The target is a Tir chaperone family protein from Desulfovibrionaceae.

Target sequence: MQDAFGSLMRGVGERLLQGELSIDNGVSVVIGIDDMLVSAYHLEGPDQVLLYTEVAPLPAEGRQALYAALLEGQTFFRDTAGATLSVNAEAGSVLLQMVLPLRLLDVEVMLRILENFVQVGRHWRAVCSRLAGQQQDSGTGAASGDEAAPPLPPGAMLRV

Starting minibinder: REIFIVSVRDGRAIVQALGGRPATTEPLDRLDDPRYVDYVWRVRLSGSSTWYRVPLREPAPPQ

Computed backbone of the complex, before any changes:
């Protein structure tokens, strides 16, 4: 019998793919929606689902302005829709994360959350890109808005 | 539109994409961080030049 996390993610995937999903789920699933990768992990101990995505690479310069924007944007979650923003300095990336009790989730709820999560992620990618462009405009111009992130540290999540 | 799901079966990344679009997967080793047992895979949908770096965690195998 498939566990609750597996059943949930199969249902989500079948709705997204508009068809039968032949993939067995383990404790992790990654969902690609155009230019966004959303990882879903089952945190078995607390029986929670962790959603996360890498929003942008952490720039070499201008980090103070970036950190301020990230902190201000999640004040009362007004610009994150309930998700949190963080920095993985070791991996050199900006993350968007959200933790949800599995028992409160069904396919319809998760699809709505996922849609909002992707929208928030795209918004913050644009914010990070503009801030990186402002630093480059002090020396040189150009921003790379919606492209895949530059070569990243290996994509394993160090703390998940 | 590119919509796809990646999971792990028997130590391999399995991809299913909208419209049954084929995908190529390749394992990537972690070169600079020995602190995990998780794998990073790269995934490309047919007809695309984009490779996605997909981190996946496998359940611990039974002993």
């Amino acid at each position: 019998m498939q566990d609750a996390f597996g059943s949930l993610m199969r249902g989500v995937g079948e709705r997204l793919l508009q068809g039968e999903l032949s993939i067995d789920n383990g404790v992790s699933v990654v969902i690609g929606i155009d230019d966004m990768l959303v990882s879903a992990y089952h945190l078995e101990g607390p029986d929670q689902v962790l959603l996360y995505t890498e929003v942008a690479p952490l720039p070499a310069e201008g980090r103070q302005a970036l950190y301020a924007a990230l902190l201000e944007g999640q004040t009362f979650f007004r610009d994150t829709a309930g998700a949190t923003l963080s920095v993985n300095a070791e991996a050199g990336s900006v993350l968007l994360q959200m933790v949800l009790p599995l028992r409160l989730l069904d396919v319809e709820v998760m699809l709505r959350i996922l849609e909002n999560f992707v929208q928030v992620g795209r918004h913050w990618r644009a914010v990070c890109s503009r801030l990186a462009g402002q630093q480059q405009d002090s020396g040189t111009g150009a921003a790379s808005g919606d492209e895949a992130a530059p070569p990243l540290p290996p994509g394993a999540m160090l703390r998940v | 539109r590119e919509i796809f799901i990646v999971s792990v079966r028997d130590g391999r990344a399995i991809v299913q994409a909208l419209g049954g679009r084929p995908a190529t997967t390749e394992p990537l080793d972690r070169l600079d961080d020995p602190r995990y047992v998780d794998y990073v895979w790269r995934v490309r949908l047919s007809g695309s030049s984009t490779w996605y770096r997909v981190p996946l965690r496998e359940p611990a195998p039974p002993q």

All structures and effects on binding described here are computed predictions, not laboratory measurements.

We begin with glutamate 2 to threonine, in a binder loop whose backbone hydrogen-bonds to the target's Asp34. This variant is predicted to bind about as strongly as the starting design, which remains our working design. Thr2 makes the same bonds, probably because they need only its main chain.

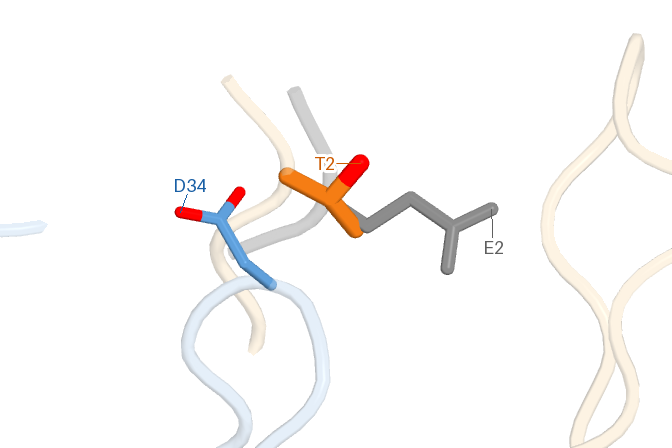
Glutamate 2 to threonine beside target Asp34, with the old side chain gray, the new one orange and the target blue. The close-ups each come from a single predicted structure, whose polar contacts are dashed; a bond that most other predictions lack is treated as absent in the text.

Arginine 9 to methionine replaces a first-strand residue that hydrogen-bonds to the backbone of target Ser22. The computed verdict is essentially unchanged binding, and Arg9 stays. Met9 loses that bond and only grazes target Asp24, while binder Ile5 gains contact with target Ile23, which may compensate.

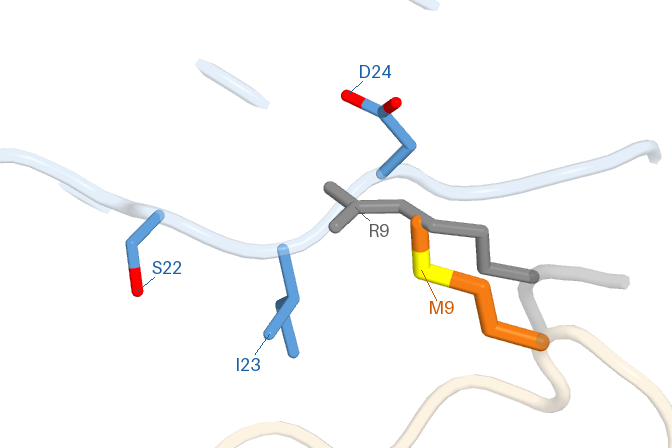
Arginine 9 to methionine, with target Ser22, Ile23 and Asp24.

Now combine glutamine 16 to asparagine with leucine 18 to proline. Gln16, on the second strand, lies against target Leu17, Leu21 and Ile23 and hydrogen-bonds to Glu20 and Ser22; the binder's loop residue Leu18 touches target Leu17 and Gln18. With both substitutions, the complex is expected to be less stable, so neither is kept. Asn16 retains only target Leu21, Pro18 only target Leu17, and the binder shifts. Lost contact is a plausible cause, though the two effects cannot be separated.

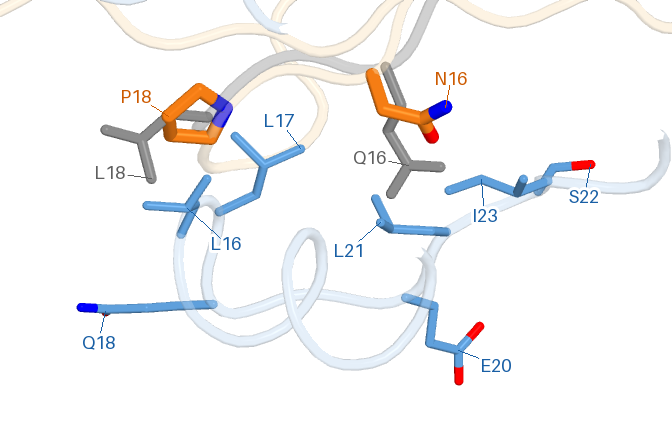
Glutamine 16 to asparagine and leucine 18 to proline, with target residues including Leu17, Leu21 and Ile23.

Arginine 35 to valine comes with proline 59 to arginine. Arg35, in a loop, brushes target Glu90, and Pro59, on the fifth strand, rests on target Val27. After these substitutions, the binder shows a predicted gain in affinity and becomes the working design. Val35 has no lasting partner and Arg59 scarcely reaches Val27, but the backbone of binder Tyr36 now hydrogen-bonds to target Tyr41. The benefit may be indirect, and neither substitution can claim it alone.

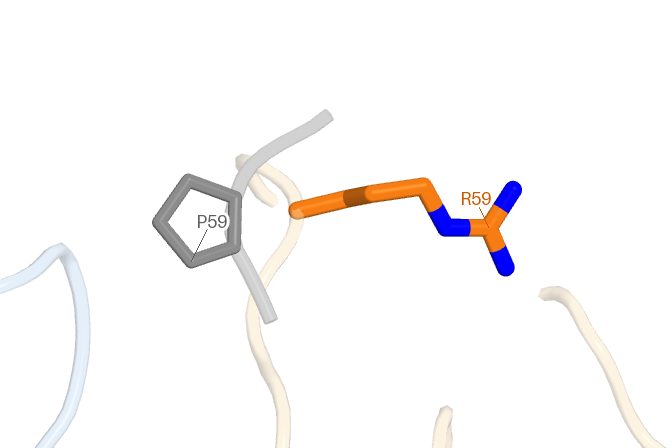
Proline 59 to arginine, with the old binder laid onto the new pose and no target residue near enough to draw.

Next we evaluate glutamate 58 to phenylalanine, at a fifth-strand position in slight contact with target Val27. This binder is predicted to bind more strongly and is carried forward. Phe58 also only grazes Val27, so the gain may arise elsewhere: binder Tyr36 trades its bond to target Tyr41 for contact with Val27 and a hydrogen bond to Glu44, and binder Arg9 bonds to the backbone of target Ser22.

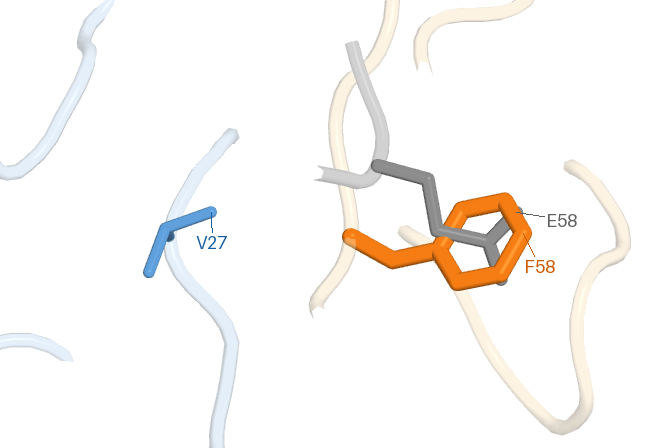
Glutamate 58 to phenylalanine, with target Val27.

Glutamate 2 to threonine returns in this new background, where Glu2 still bonds through its backbone to target Asp34. The modelled verdict is about the same binding, and Glu2 stays. The bonds again survive, suggesting that this side chain contributes little.

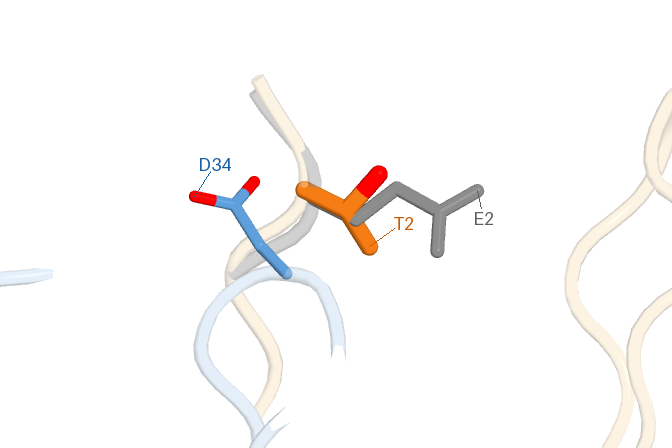
Glutamate 2 to threonine, with target Asp34.

Consider glutamate 2 to tyrosine together with glutamine 16 to leucine. Glu2 holds target Asp34, while Gln16 touches target Leu21 and hydrogen-bonds to the Ser22 backbone. If the binder acquires both, the predicted complex is far less stable, and the pair is dropped. The binder cannot be placed with confidence, so there are no new contacts to interpret and no way to assign the loss.

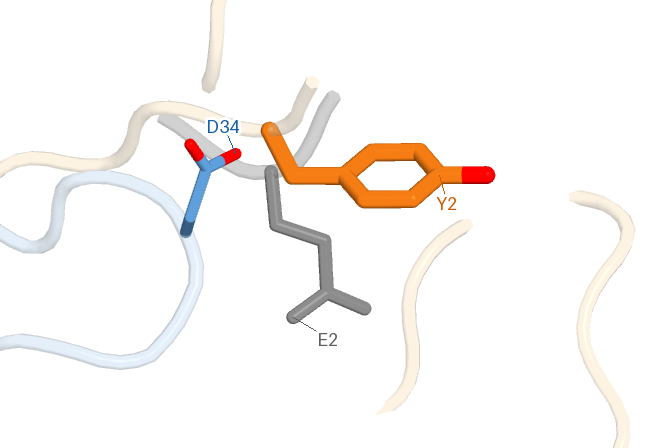
Glutamate 2 to tyrosine, with target Asp34.

Phenylalanine 4 to valine alters a first-strand residue that pairs backbone to backbone with target Gly32 and lies against both Gly32 and Leu37. After this substitution, the binder shows a large loss in predicted affinity, so Phe4 stays. Val4 keeps the Gly32 interactions but misses Leu37, and the binder moves. Glycine leaves room on a strand's surface, which an aromatic ring probably fills much better than valine.

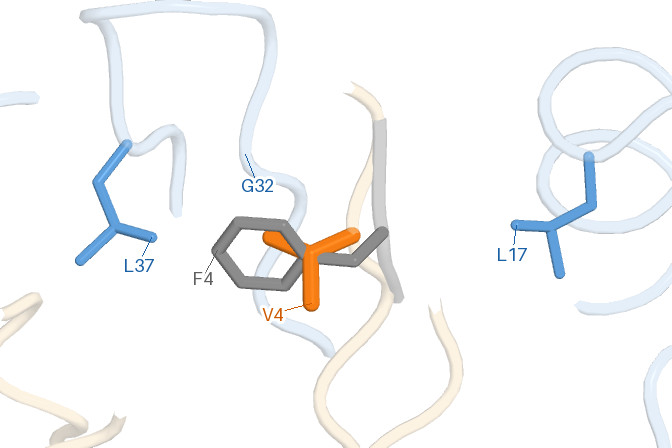
Phenylalanine 4 to valine, with target Leu17, Gly32 and Leu37.

We evaluate glutamate 2 to asparagine, again at the backbone link to target Asp34. This binder is expected to bind about as strongly as the working design, which is retained. Asn2 preserves the link, as threonine does, consistent with a main-chain role.

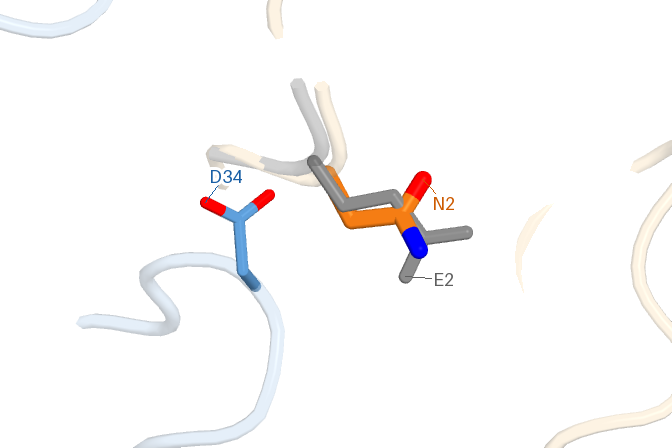
Glutamate 2 to asparagine, with target Asp34.

Leucine 31 to arginine changes a third-strand residue with no persistent target contact. The predicted verdict is improved binding, and Arg31 joins the working design. It sits near target Arg159, where like charges would ordinarily repel, so the contacts do not explain the gain.

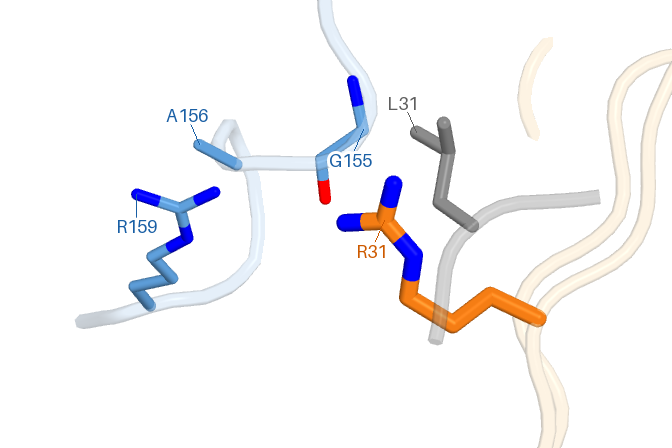
Leucine 31 to arginine, with target Gly155, Ala156 and Arg159.

Isoleucine 3 to tyrosine replaces a first-strand side chain nestled against Leu16 and Leu17 of a target helix. With this substitution, the modelled complex is less stable, and Ile3 stays. Tyr3 keeps Leu16 but exchanges Leu17 for target Ile33. A branched aliphatic group may fit these leucines better than a long ring with a polar tip.

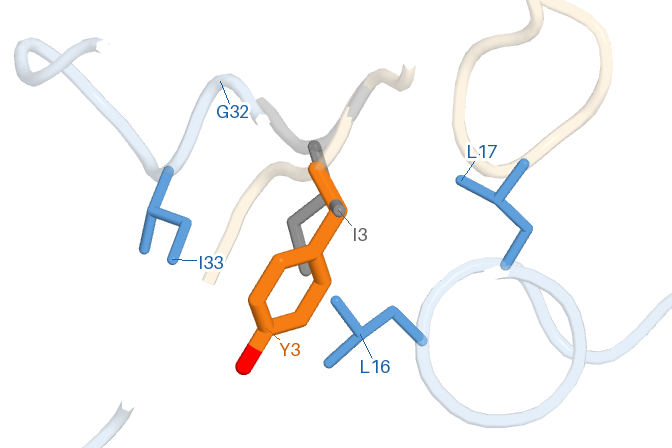
Isoleucine 3 to tyrosine, with target Leu16, Leu17, Gly32 and Ile33.

Now take glutamine 16 to asparagine alone; at this stage Gln16 touches just target Leu21. Afterward, computed affinity is roughly level with the working design, which is unchanged. Asn16 still reaches Leu21, so the shorter amide seems sufficient. Elsewhere, binder Leu56 gains target Val29 and binder Ile3 loses target Leu16.

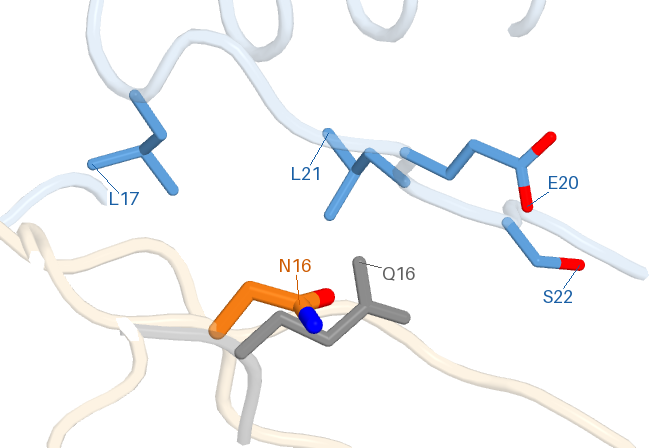
Glutamine 16 to asparagine, with target Leu17, Glu20, Leu21 and Ser22.

We evaluate isoleucine 5 to leucine with phenylalanine 58 to leucine. Ile5, on the first strand, sits among target Gly13, Leu17, Leu21 and Ile31, while Phe58 skims target Asn25 and Val27. This binder is predicted to bind more weakly and is set aside. Leu5 keeps Ile31 but otherwise switches to target Ile23 and Val29; Leu58 only brushes Val27. Losing the target helix at position 5 may be the cost, though neither substitution is isolated.

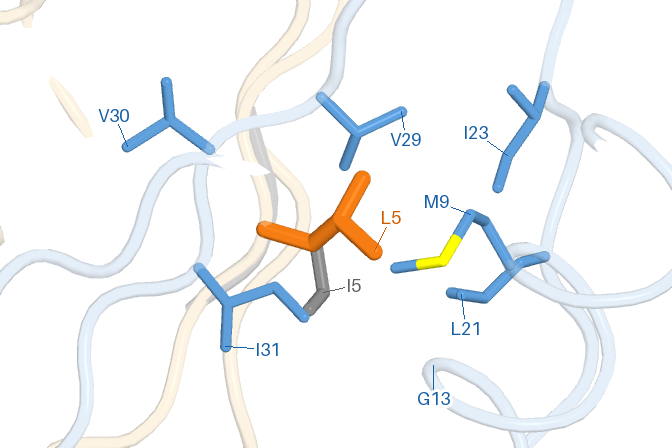
Isoleucine 5 to leucine, with target residues including Gly13, Leu21, Ile23, Val29 and Ile31.

Tyrosine 52 to histidine changes a fifth-strand residue that leans on target Leu37 and hydrogen-bonds to the backbone of target Asp34. The computed verdict is reduced binding, so Tyr52 stays. His52 keeps Leu37 but loses the bond, probably because it lacks the reach of tyrosine's hydroxyl.

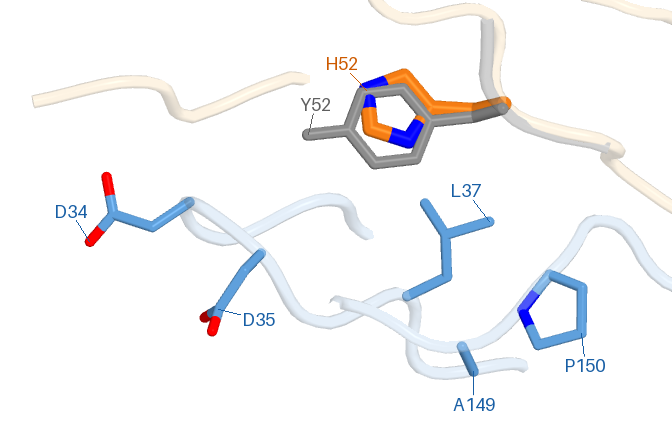
Tyrosine 52 to histidine, with target residues including Asp34, Asp35 and Leu37.

Tryptophan 51 to phenylalanine affects a loop residue without a regular partner on the target. Assuming the binder takes this substitution, the complex is expected to be less stable, and Trp51 is retained. Phe51 has no such partner either. The contacts offer no explanation, although tryptophan might support the binder's own fold.

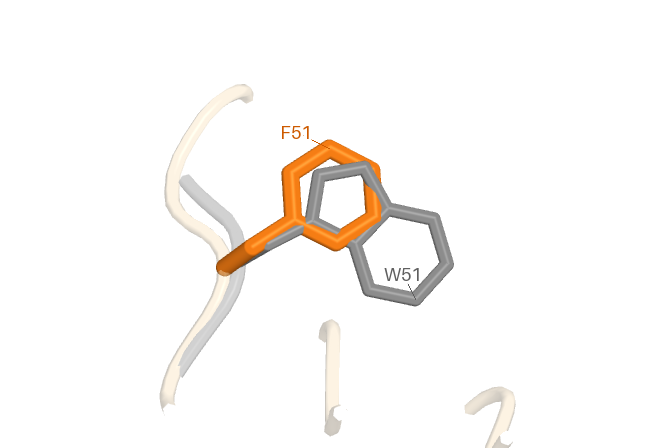
Tryptophan 51 to phenylalanine, with no target residue near enough to draw.

Arginine 31 to leucine is paired with arginine 53 to glutamate. Arg31 lies near target Arg159, and Arg53, on the fifth strand, grazes target Leu37. After both, predicted affinity falls steeply, and the arginines stay. Leu31 has no lasting contact and Glu53 still grazes Leu37, but the binder shifts: its Tyr36 loses target Val27 and Glu44, and its Arg59 loses a salt bridge to Glu44. Undoing the earlier gain at position 31 probably contributes, and the charge reversal at 53 may add to it.

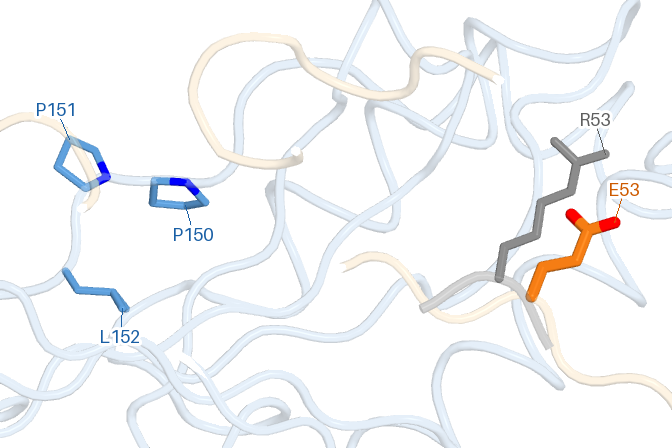
Arginine 53 to glutamate, with target Pro150, Pro151 and Leu152.

We evaluate arginine 9 to histidine, where Arg9 now hydrogen-bonds to target Ser22 and forms a salt bridge with target Asp24. This binder is modelled as binding more weakly, so Arg9 stays. His9 touches and hydrogen-bonds to Asp24 but loses both the bridge and the Ser22 bond. Those losses may matter in this background; methionine is tolerated in the starting design, where the bridge is absent.

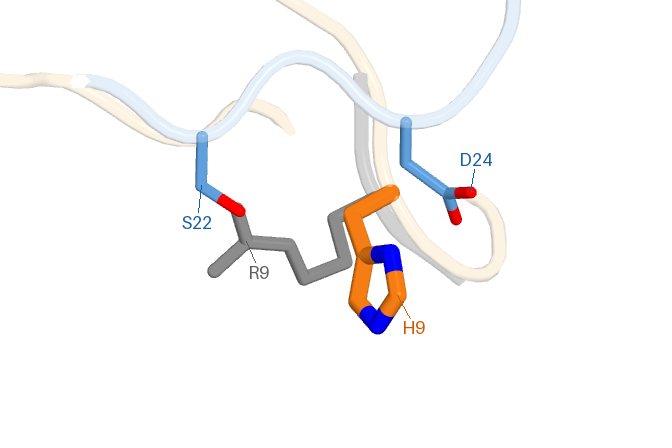
Arginine 9 to histidine, with target Ser22 and Asp24.

Glutamine 16 to asparagine now accompanies phenylalanine 58 to glutamate. Gln16 rests on target Leu21, and Phe58 lightly touches target Asn25 and Val27. The predicted verdict is improved binding, and both enter the working design. Asn16 keeps Leu21 and Glu58 brushes Val27; binder Leu56 gains target Val29, while binder Ile3 and Ile5 lose some packing. Asn16 alone is neutral, which points to Glu58 or the combination. Yet phenylalanine is preferred there earlier, so the effect seems to depend on context in a way the contacts do not explain.

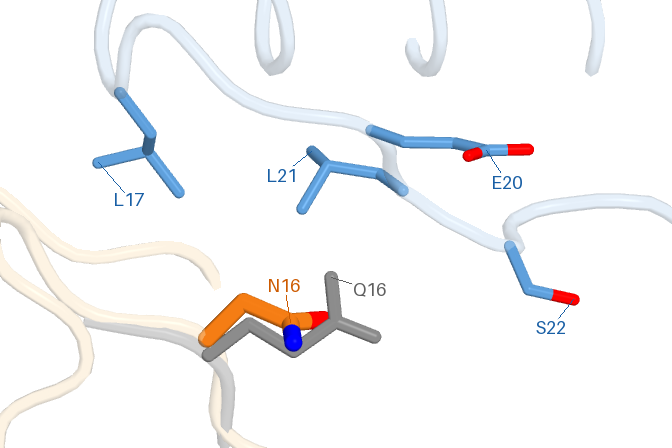
Glutamine 16 to asparagine, with target Leu17, Glu20, Leu21 and Ser22.

Serine 49 to aspartate and proline 62 to histidine change loop residues that make no consistent target contact. With both, the computed complex is about as stable as before, and neither is adopted. The new residues likewise stay free of the target, which probably explains the lack of effect.

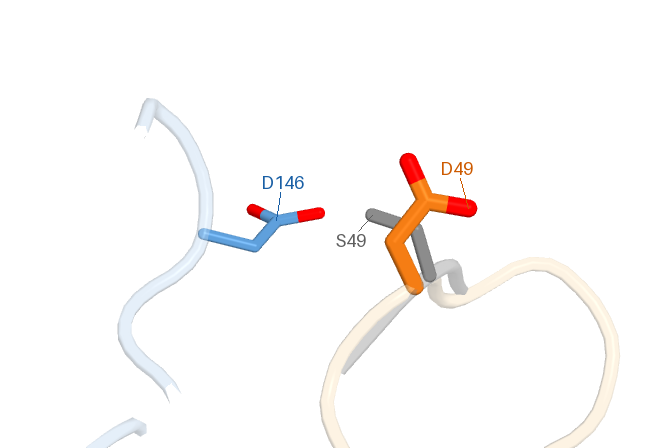
Serine 49 to aspartate, with target Asp146.

The best design overall carries glutamine 16 to asparagine, leucine 31 to arginine, arginine 35 to valine and proline 59 to arginine, with position 58 back at glutamate. It is predicted to bind far better than the start, and its interface is modelled with confidence.

Final minibinder: REIFIVSVRDGRAIVNALGGRPATTEPLDRRDDPVYVDYVWRVRLSGSSTWYRVPLRERAPPQ

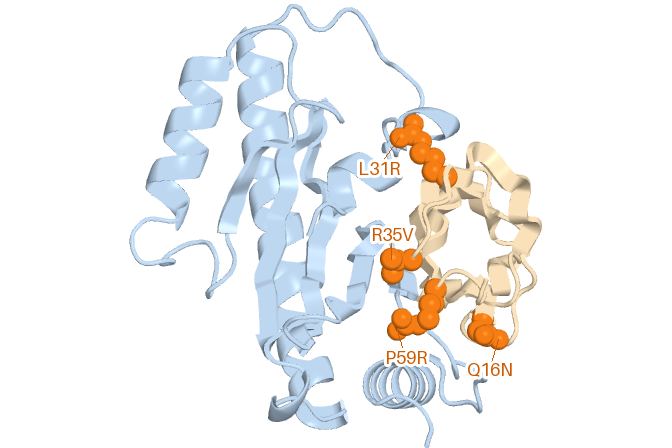
The final complex, with the target pale blue, the binder pale orange and side chains that differ from the start as orange spheres.

The predictions favor a binder whose backbone at positions 2, 4 and 6 pairs with target Asp34, Gly32 and Val30. Position 2 accepts glutamate, threonine or asparagine, but its hydrophobic neighbors appear more selective: Phe4 over target Gly32 and Leu37, Ile3 against the target helix, and probably Ile5 against target Gly13 and Ile31. On the binder's fifth strand, they favor tyrosine at 52 to reach the backbone of target Asp34, while Val54 and Leu56 supply hydrophobic contact around target Val30.

Around this core, the favored design sets Arg9 against target Asp24, Tyr36 and Arg59 against target Val27 and Glu44, and an amide side chain at 16 against target Leu21. Binder Arg31 and Trp51 are preferred for reasons the contacts do not reveal, and the choice at 58 depends on the surrounding sequence. The predictions argue against a small side chain at 4, tyrosine at 3 and histidine at 9 or 52. They also disfavor the binder pairs Asn16 with Pro18, Tyr2 with Leu16, Leu5 with Leu58, and Leu31 with Glu53.